# Substitutions in a nanobody against a DUF5655 domain-containing protein

The target is a DUF5655 domain-containing protein from unclassified Candidatus Peregrinibacteria, or possibly one domain of it: MILICRSILKKELNPLKDYFSMEVVIESILKAQKGLGEEIKGSPMKNSKLVKVYLTGKRCAVRVVHLLLVNKNHWIPLVLRLKKDKQVGENISIHNPAFKKLLEKNIDLVLEDLKNGDYKSLSLL

The starting binder is a nanobody (VHH) of 115 residues: QVQLQESGGGLVQAGGSLRLSCAVSGITYSYYLMYWYRQAPGKQRELVAIIRNDGNTKYADSAKGRFTISRDNTKNTVYLQMDNLKPEDTAVYYCNAYYDLVNYWGQGTQVTVSS

Computed backbone of the complex, before any changes:
């Protein structure tokens, strides 16, 4: 199950709509499920993981970070950036202050959306 | 076990001030959203203020400019500073934590503002 939070749609997906579609988000999750993602530290809750995935496409390279709710196998996009983004996209690491600040803000927005039911659900097949 | 304990309520005259506290215990992760709600007799519970983990705050229109939410992470305590109180602020004030995908509620503290 993929949960697209309203805040993530507005802040992360919509600004990049000209570069990639929901298919890229789905591909990144499928890649992570095959073990081709990297777990990063800083998960906000019990039984959850932060997973980053690098995608190289014909038009551009993209970087995606997901929150995985392990018990339900729910995948929640948190951060989407082009590799060429100078503050974040070139360095997706908790040691990059710009990334860490963005990650913490987006986690808060996702938690708020989850509390309020402000998300769309998509099935993984 | 997560527990929330409100304190600082009481009787105050209009124009006065109160500071509410909410002590949070039993948490192991630092990520939780904190809310103040209030409920007057016969009314629905209403949101007063939100504080996020990044320190960002939001207020209901009725609270803007008079109330200030803050948190002290060293004490795991959230505060509501209420200034220029009005009789319509009379209510039971509840703190609420959203933690590990669960809502936790305190028992509430009574605030009474006399004219």

Much of the target site is helical, between Lys101 and Lys115. It mixes acidic residues (Glu104, Asp108, Glu112) with lysines and hydrophobic residues (Ile107, Leu109, Leu111, Leu114). A loop from Ser43 to Lys46 and the strand residue Leu69 complete the site.

Numbering is sequential along each chain and follows no antibody scheme. Each variant makes substitutions in the binder and is compared with its parent, the best design so far. All structures and binding effects here are computed, not measured.

## p.Tyr35Gln + p.Tyr98Thr

Binder Tyr35 in CDR1 rests against target Lys115, while Tyr98 in CDR3 covers target Leu111, Leu114 and Lys115. With both replaced, predicted binding is far weaker.

The variant has no reliable modelled position on the target. Smaller polar side chains probably cannot replace the packing surface of the rings, though the two effects cannot be separated here.

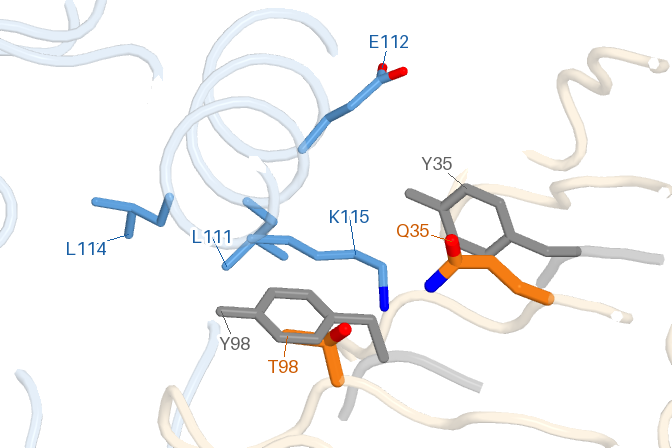
The p.Tyr35Gln + p.Tyr98Thr substitutions, with old side chains in gray, new ones in orange, and target Leu111, Glu112, Leu114 and Lys115 in blue. In every panel, a dashed line is a polar contact in that particular model; the text follows the consensus of the predictions, so the two can differ.

## p.Arg52His

In CDR2, binder Arg52 lies against target Asp108 and forms a salt bridge with target Glu112. The histidine variant ranks higher and becomes the best design so far.

His52 keeps the Asp108 contact and hydrogen-bonds to Glu112, which gains a salt bridge with binder Lys58. The compact ring may leave room for the lysine, so that both can engage the same carboxylate.

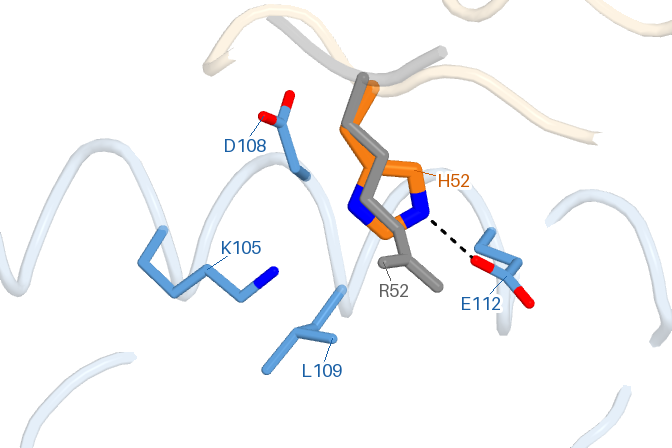
The p.Arg52His substitution beside target Lys105, Asp108, Leu109 and Glu112.

## p.Asp54Gly + p.Asp100Asn

Binder Asp54 pairs with target Lys105 and hydrogen-bonds through its backbone to target Asp108, bringing like charges close together. Binder Asp100 only grazes target Met45 and Lys46. Computed binding goes up, and both substitutions are carried forward.

Gly54 retains the backbone bond, and Asn100 hydrogen-bonds to the backbone of Lys46. The Lys105 salt bridge disappears, and binder Asn53 keeps only its backbone bond to Asp108. Relief of repulsion, the loop hydrogen bond, or both may outweigh these losses.

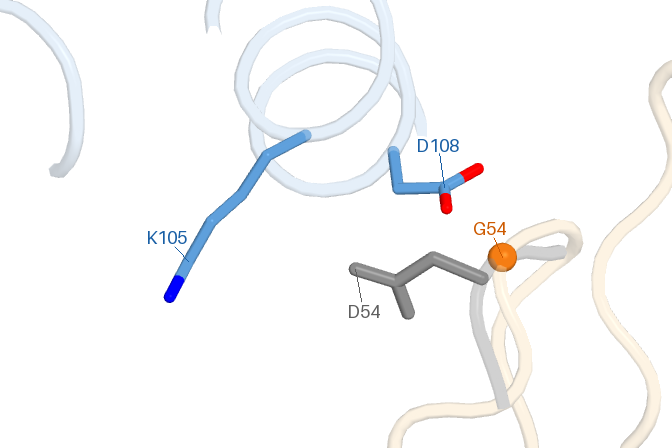
The p.Asp54Gly substitution near target Lys105 and Asp108.

## p.Tyr35Gln

Binder Tyr35, which leans on target Lys115, now changes alone. The variant ranks lower and is set aside.

Gln35 still touches Lys115, but a flexible amide probably supports the lysine's hydrocarbon stem less well than a flat ring does.

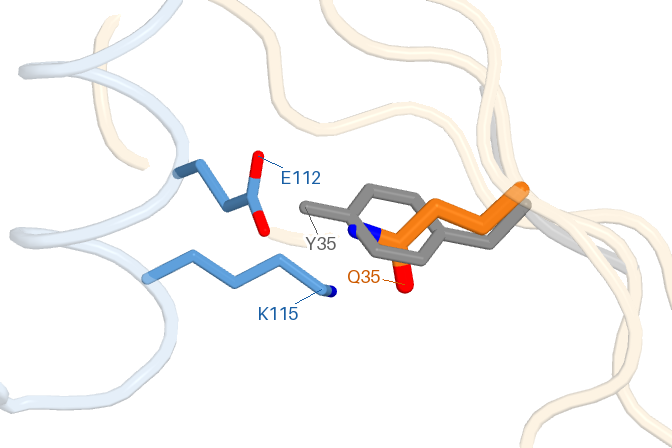
The p.Tyr35Gln substitution with target Glu112 and Lys115.

## p.Asn103Tyr

Binder Asn103 in CDR3 hydrogen-bonds to target Lys115. Tyrosine here is predicted to be severely damaging.

No dependable bound arrangement emerges. The bulky ring may be unable to place a hydrogen-bond acceptor where the short amide does.

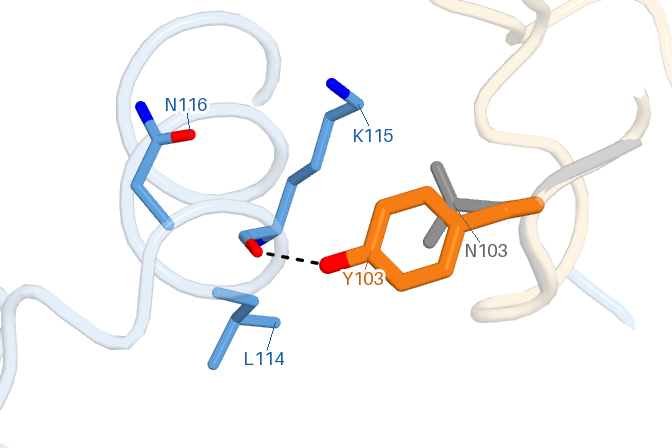
The p.Asn103Tyr substitution near target Leu114, Lys115 and Asn116.

## p.Tyr31Asp + p.Leu33Phe

In CDR1, binder Tyr31 contacts target Pro44 and Ile107, and binder Leu33 sits against target Asp108, Leu111 and Glu112. Computed binding goes down sharply.

The binder's placement becomes uncertain. Aspartate puts a charge where a ring met hydrophobic residues, and phenylalanine may crowd the helix; either could be responsible.

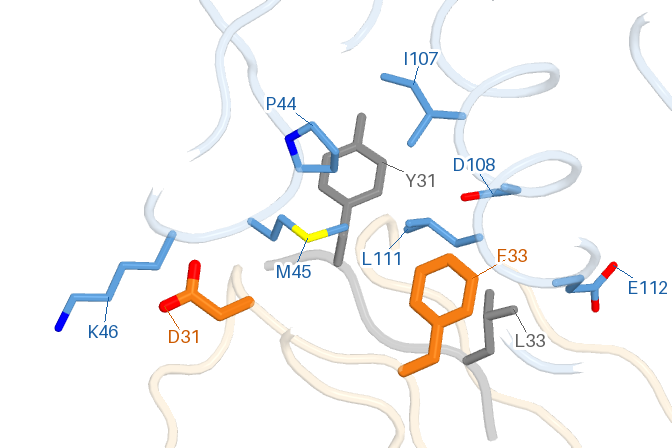
The p.Tyr31Asp + p.Leu33Phe substitutions among target Pro44, Ile107, Asp108, Leu111 and Glu112.

## p.Tyr31Ile + p.Asn56Val

Binder Tyr31 spans target Pro44 and Ile107, whereas Asn56 in CDR2 just brushes target Lys105. This variant ranks far lower.

Ile31 reaches Pro44 but not Ile107, and Val56 makes no lasting contact. Isoleucine may be too short to link loop and helix, although a cost from Val56 cannot be excluded.

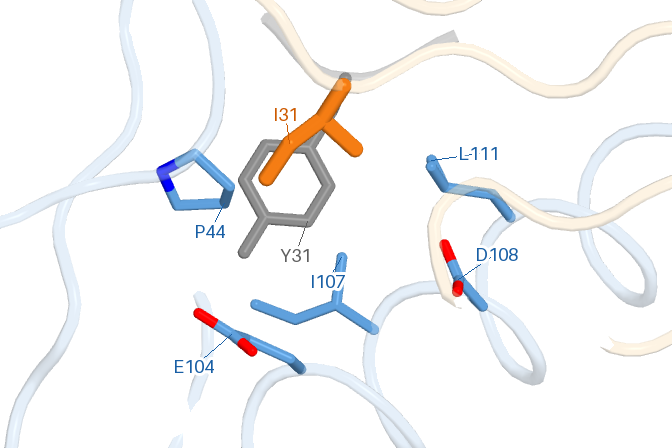
The p.Tyr31Ile substitution with target Pro44, Glu104, Ile107, Asp108 and Leu111.

## p.Asn96Ile + p.Leu101Ile

In CDR3, binder Asn96 hydrogen-bonds to target Lys115, and binder Leu101 nestles against target Met45 and Leu69. The pair is predicted to destabilize the complex greatly.

Ile96 has no consistent partner, and Ile101 retains only Met45. Binder Tyr98 gains a hydrogen bond to the Lys115 backbone, but this apparently cannot offset the lost amide, the shorter reach of a β-branched residue at 101, or both.

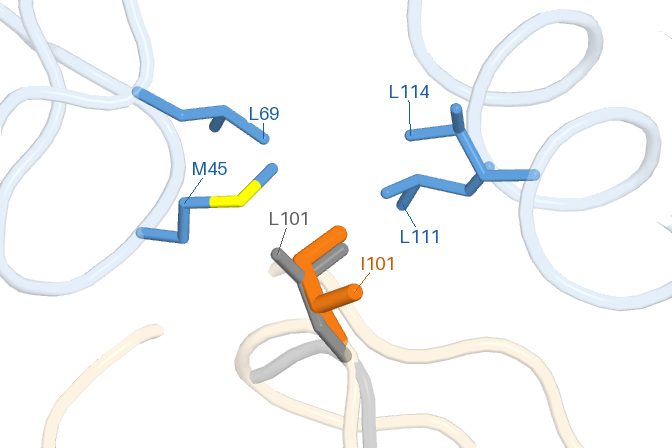
The p.Leu101Ile substitution near target Met45, Leu69, Leu111 and Leu114.

## p.Tyr29Val

Binder Tyr29 in CDR1 lies along target Met45 and Lys46. With valine, predicted binding is much weaker.

The complex cannot be modelled with confidence. Since this substitution comes alone, it suggests that the target loop needs the reach and broad face of the ring.

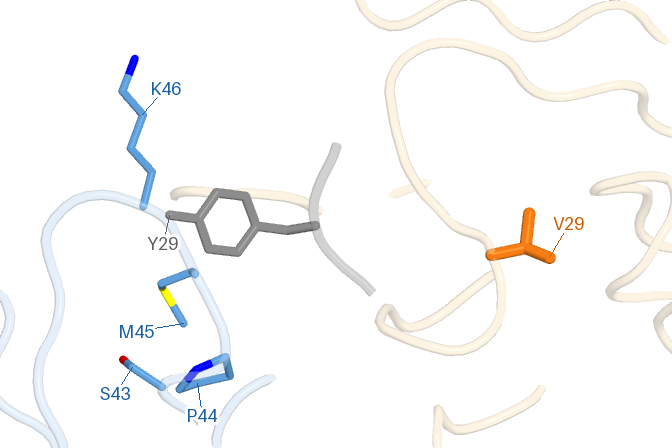
The p.Tyr29Val variant laid onto the earlier design's pose, beside target Ser43, Pro44, Met45 and Lys46.

## p.Tyr29Ser + p.His52Arg

Binder Tyr29 contacts target Met45 and Lys46, while binder His52 touches target Asp108 and hydrogen-bonds to Glu112. Computed binding falls steeply.

Ser29 does not hold on to the target. Arg52 regains its salt bridge with Glu112 as binder Lys58 loses its own, and binder Asn53 recovers a hydrogen bond to Asp108. Given the earlier single substitutions at 29 and 52, both changes probably contribute.

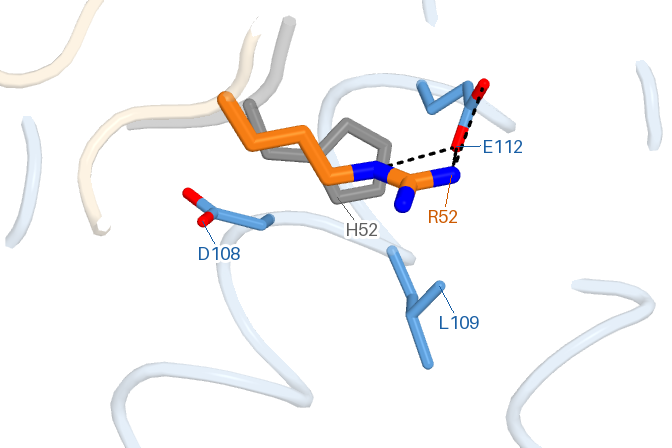
The p.His52Arg substitution facing target Asp108, Leu109 and Glu112.

## p.Leu33Asn

Binder Leu33 fits against target Asp108, Leu111 and Glu112. The asparagine variant ranks far below the best design so far.

It adopts no trustworthy binding position. Asparagine is close to leucine in shape but polar, so the likely problem is lost hydrophobic contact with the helix.

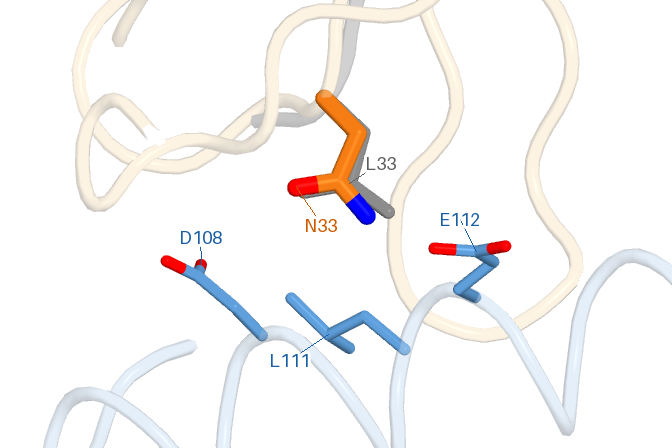
The p.Leu33Asn variant superimposed on the earlier design's pose, with target Asp108, Leu111 and Glu112.

## p.Asn53Arg + p.Gly54Leu

Binder Asn53 and Gly54 both use their backbones to hydrogen-bond to target Asp108. Replacing them is predicted to be advantageous, and this variant becomes the best design so far.

The backbone bonds persist. Arg53 adds a salt bridge with target Glu104, Leu54 settles against target Glu104 and Lys105, and binder Asn100 gains packing against target Lys46. Arginine complements the acidic helix, and leucine probably covers side-chain stems without adding negative charge, but neither can be credited separately.

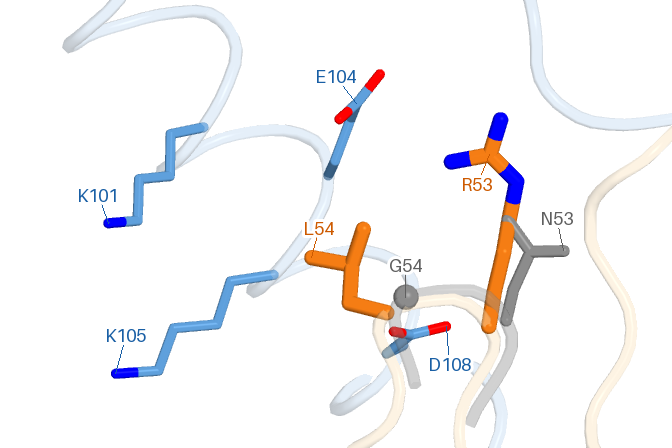
The p.Asn53Arg + p.Gly54Leu substitutions beside target Lys101, Glu104, Lys105 and Asp108.

## p.Asn96Phe + p.Tyr98Ile

Binder Asn96 hydrogen-bonds to target Lys115, and binder Tyr98 lies across target Leu111, Leu114 and Lys115. Predicted binding is far weaker with the substitutions.

No convincing complex results. Phenylalanine cannot replace the amide's hydrogen bond, and isoleucine offers less surface than tyrosine; either may unsettle the interface.

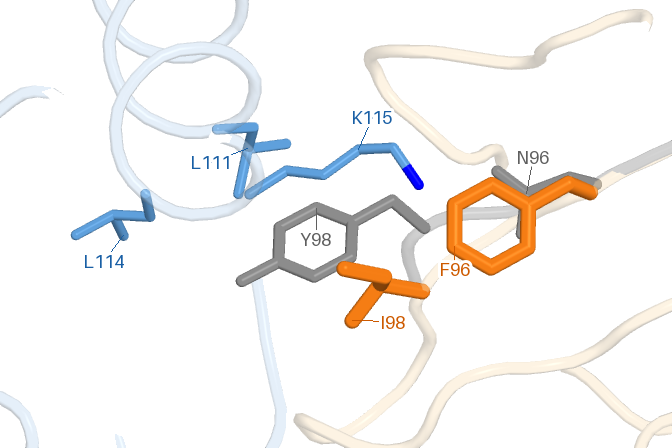
The p.Asn96Phe + p.Tyr98Ile variant laid onto the earlier design's pose, with target Leu111, Leu114 and Lys115.

## p.Asn96Arg + p.Tyr98Ile

The same binder residues, both partners of target Lys115, now become arginine and isoleucine. This combination is predicted to be highly damaging.

The bound position is again unresolved. Arginine may repel Lys115, but both variants share p.Tyr98Ile, which could account for both outcomes.

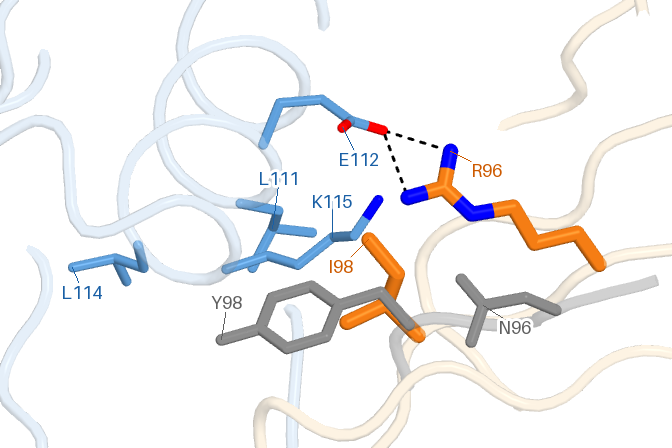
The p.Asn96Arg + p.Tyr98Ile substitutions near target Leu111, Glu112, Leu114 and Lys115.

## p.Tyr31Phe + p.Asn100Asp

Binder Tyr31 now touches target Pro44, Glu104 and Ile107. Binder Asn100 rests on target Lys46 and hydrogen-bonds to its backbone. Computed binding goes down by a large margin.

Phe31 only skims Pro44, Asp100 scarcely meets target Met45 and Lys46, and binder Tyr29 loses its loop contacts. Binder Arg53 gains packing and a salt bridge with target Asp108. Losing the hydroxyl, the amide donor, or both seems to release the target loop, at a cost the added helix contact cannot repay.

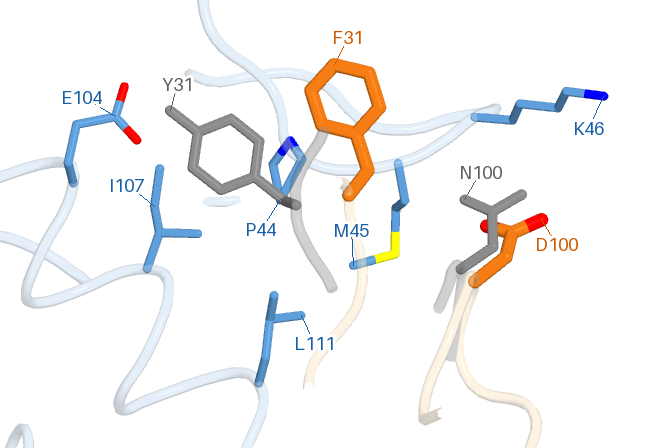
The p.Tyr31Phe + p.Asn100Asp substitutions with target Pro44, Met45, Lys46, Glu104 and Ile107.

## p.Tyr35Met + p.Tyr98Trp

Binder Tyr35 and Tyr98 share target Lys115, with Tyr98 also covering target Leu111 and Leu114. The variant ranks much lower.

The new side chains keep these partners. Trp98 adds a hydrogen bond to the Leu111 backbone and binder Leu101 reaches Leu114, while binder Leu33 loses contact with target Asp108. These changes do not readily explain so large a drop.

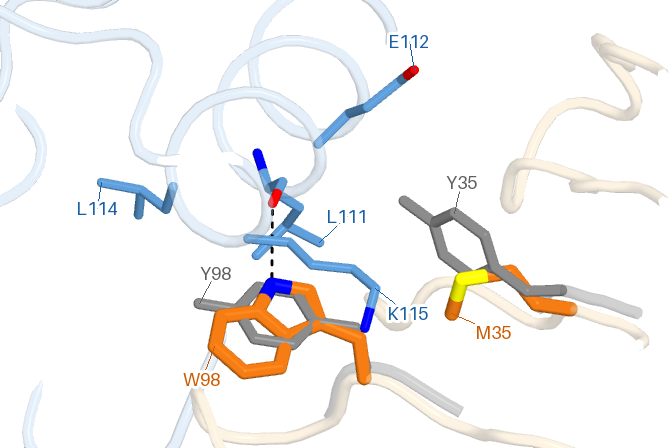
The p.Tyr35Met + p.Tyr98Trp substitutions against target Leu111, Glu112, Leu114 and Lys115.

## p.Asn96Gln

Binder Asn96, hydrogen-bonded to target Lys115, is lengthened by one methylene group. The substitution is predicted to be tolerated, ranking about the same, and the best design so far keeps asparagine.

Gln96 preserves the hydrogen bond, although packing is lost between binder Tyr98 and target Leu114, and between binder Asn100 and target Lys46. The amide appears to matter more than its exact reach.

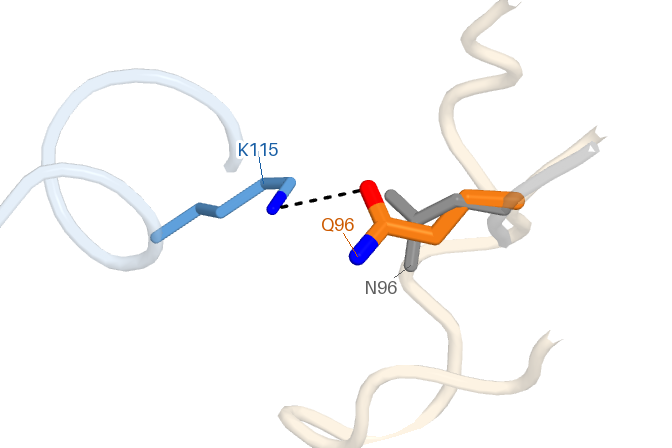
The p.Asn96Gln substitution beside target Lys115.

## p.Tyr35His + p.Tyr98Leu

Binder Tyr35 flanks target Lys115, and binder Tyr98 meets that lysine along with target Leu111 and Leu114. These substitutions are predicted to destabilize the complex severely.

The variant cannot be placed reliably. A smaller ring and an aliphatic side chain probably enclose this part of the helix less well than the tyrosines do.

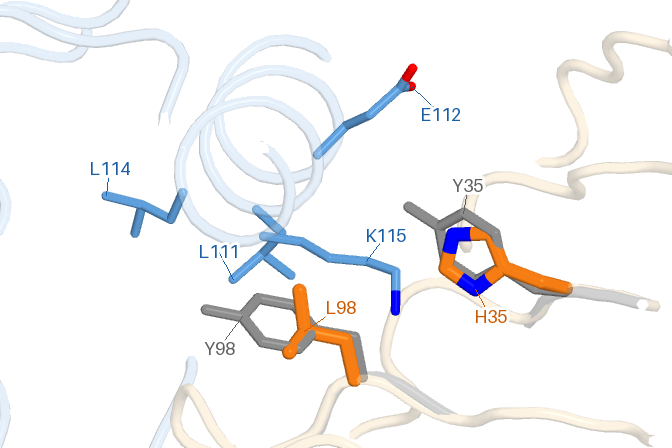
The p.Tyr35His + p.Tyr98Leu variant overlaid on the earlier design's pose, with target Leu111, Glu112, Leu114 and Lys115.

## The best design: p.Arg52His + p.Asn53Arg + p.Asp54Leu + p.Asp100Asn

The best design overall ranks far higher than the start and has a confidently predicted interface. Its position 54 reaches leucine by way of glycine.

Its sequence is: QVQLQESGGGLVQAGGSLRLSCAVSGITYSYYLMYWYRQAPGKQRELVAIIHRLGNTKYADSAKGRFTISRDNTKNTVYLQMDNLKPEDTAVYYCNAYYNLVNYWGQGTQVTVSS

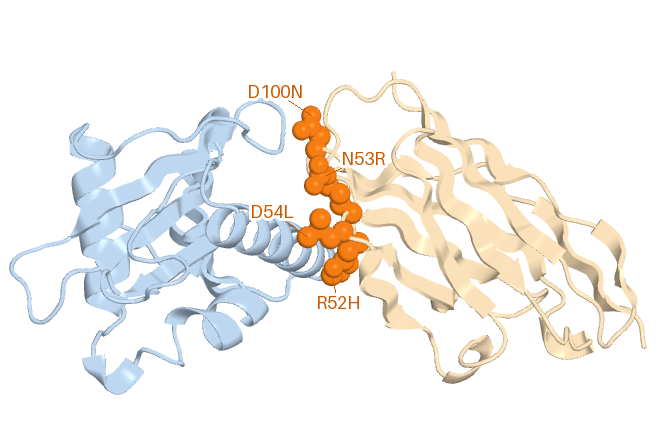
The whole final complex, with the target in pale blue, the binder in pale orange, and side chains that differ from the start as orange spheres.

## What this target wants from a binder

Along the target's acidic stretch, the predictions favor a CDR2 with neutral or positive side chains. Binder His52 and Lys58 share target Glu112, binder Arg53 pairs with target Glu104, and binder Leu54 supplies nonpolar packing, while the backbone at 53 and 54 holds target Asp108. Charge alone is an incomplete guide, since histidine outranks arginine at 52.

Around target Leu111, Leu114 and Lys115, the predictions favor hydrophobic leucine at binder position 33, tyrosines at 35 and 98, and amides that hydrogen-bond to the lysine: asparagine or glutamine at 96, and asparagine at 103. At the target loop, they favor binder Tyr29 and Tyr31, a neutral hydrogen-bond donor at 100, and binder Leu101 reaching across to target Leu69.

Single substitutions in the binder argue against a small residue at 29, a polar one at 33, glutamine at 35 and a bulky ring at 103. Paired substitutions, whose effects are harder to assign, argue against aspartate at 54 or 100, losing the amide at 96, and replacing Tyr31, Tyr98 or Leu101, even with close chemical relatives.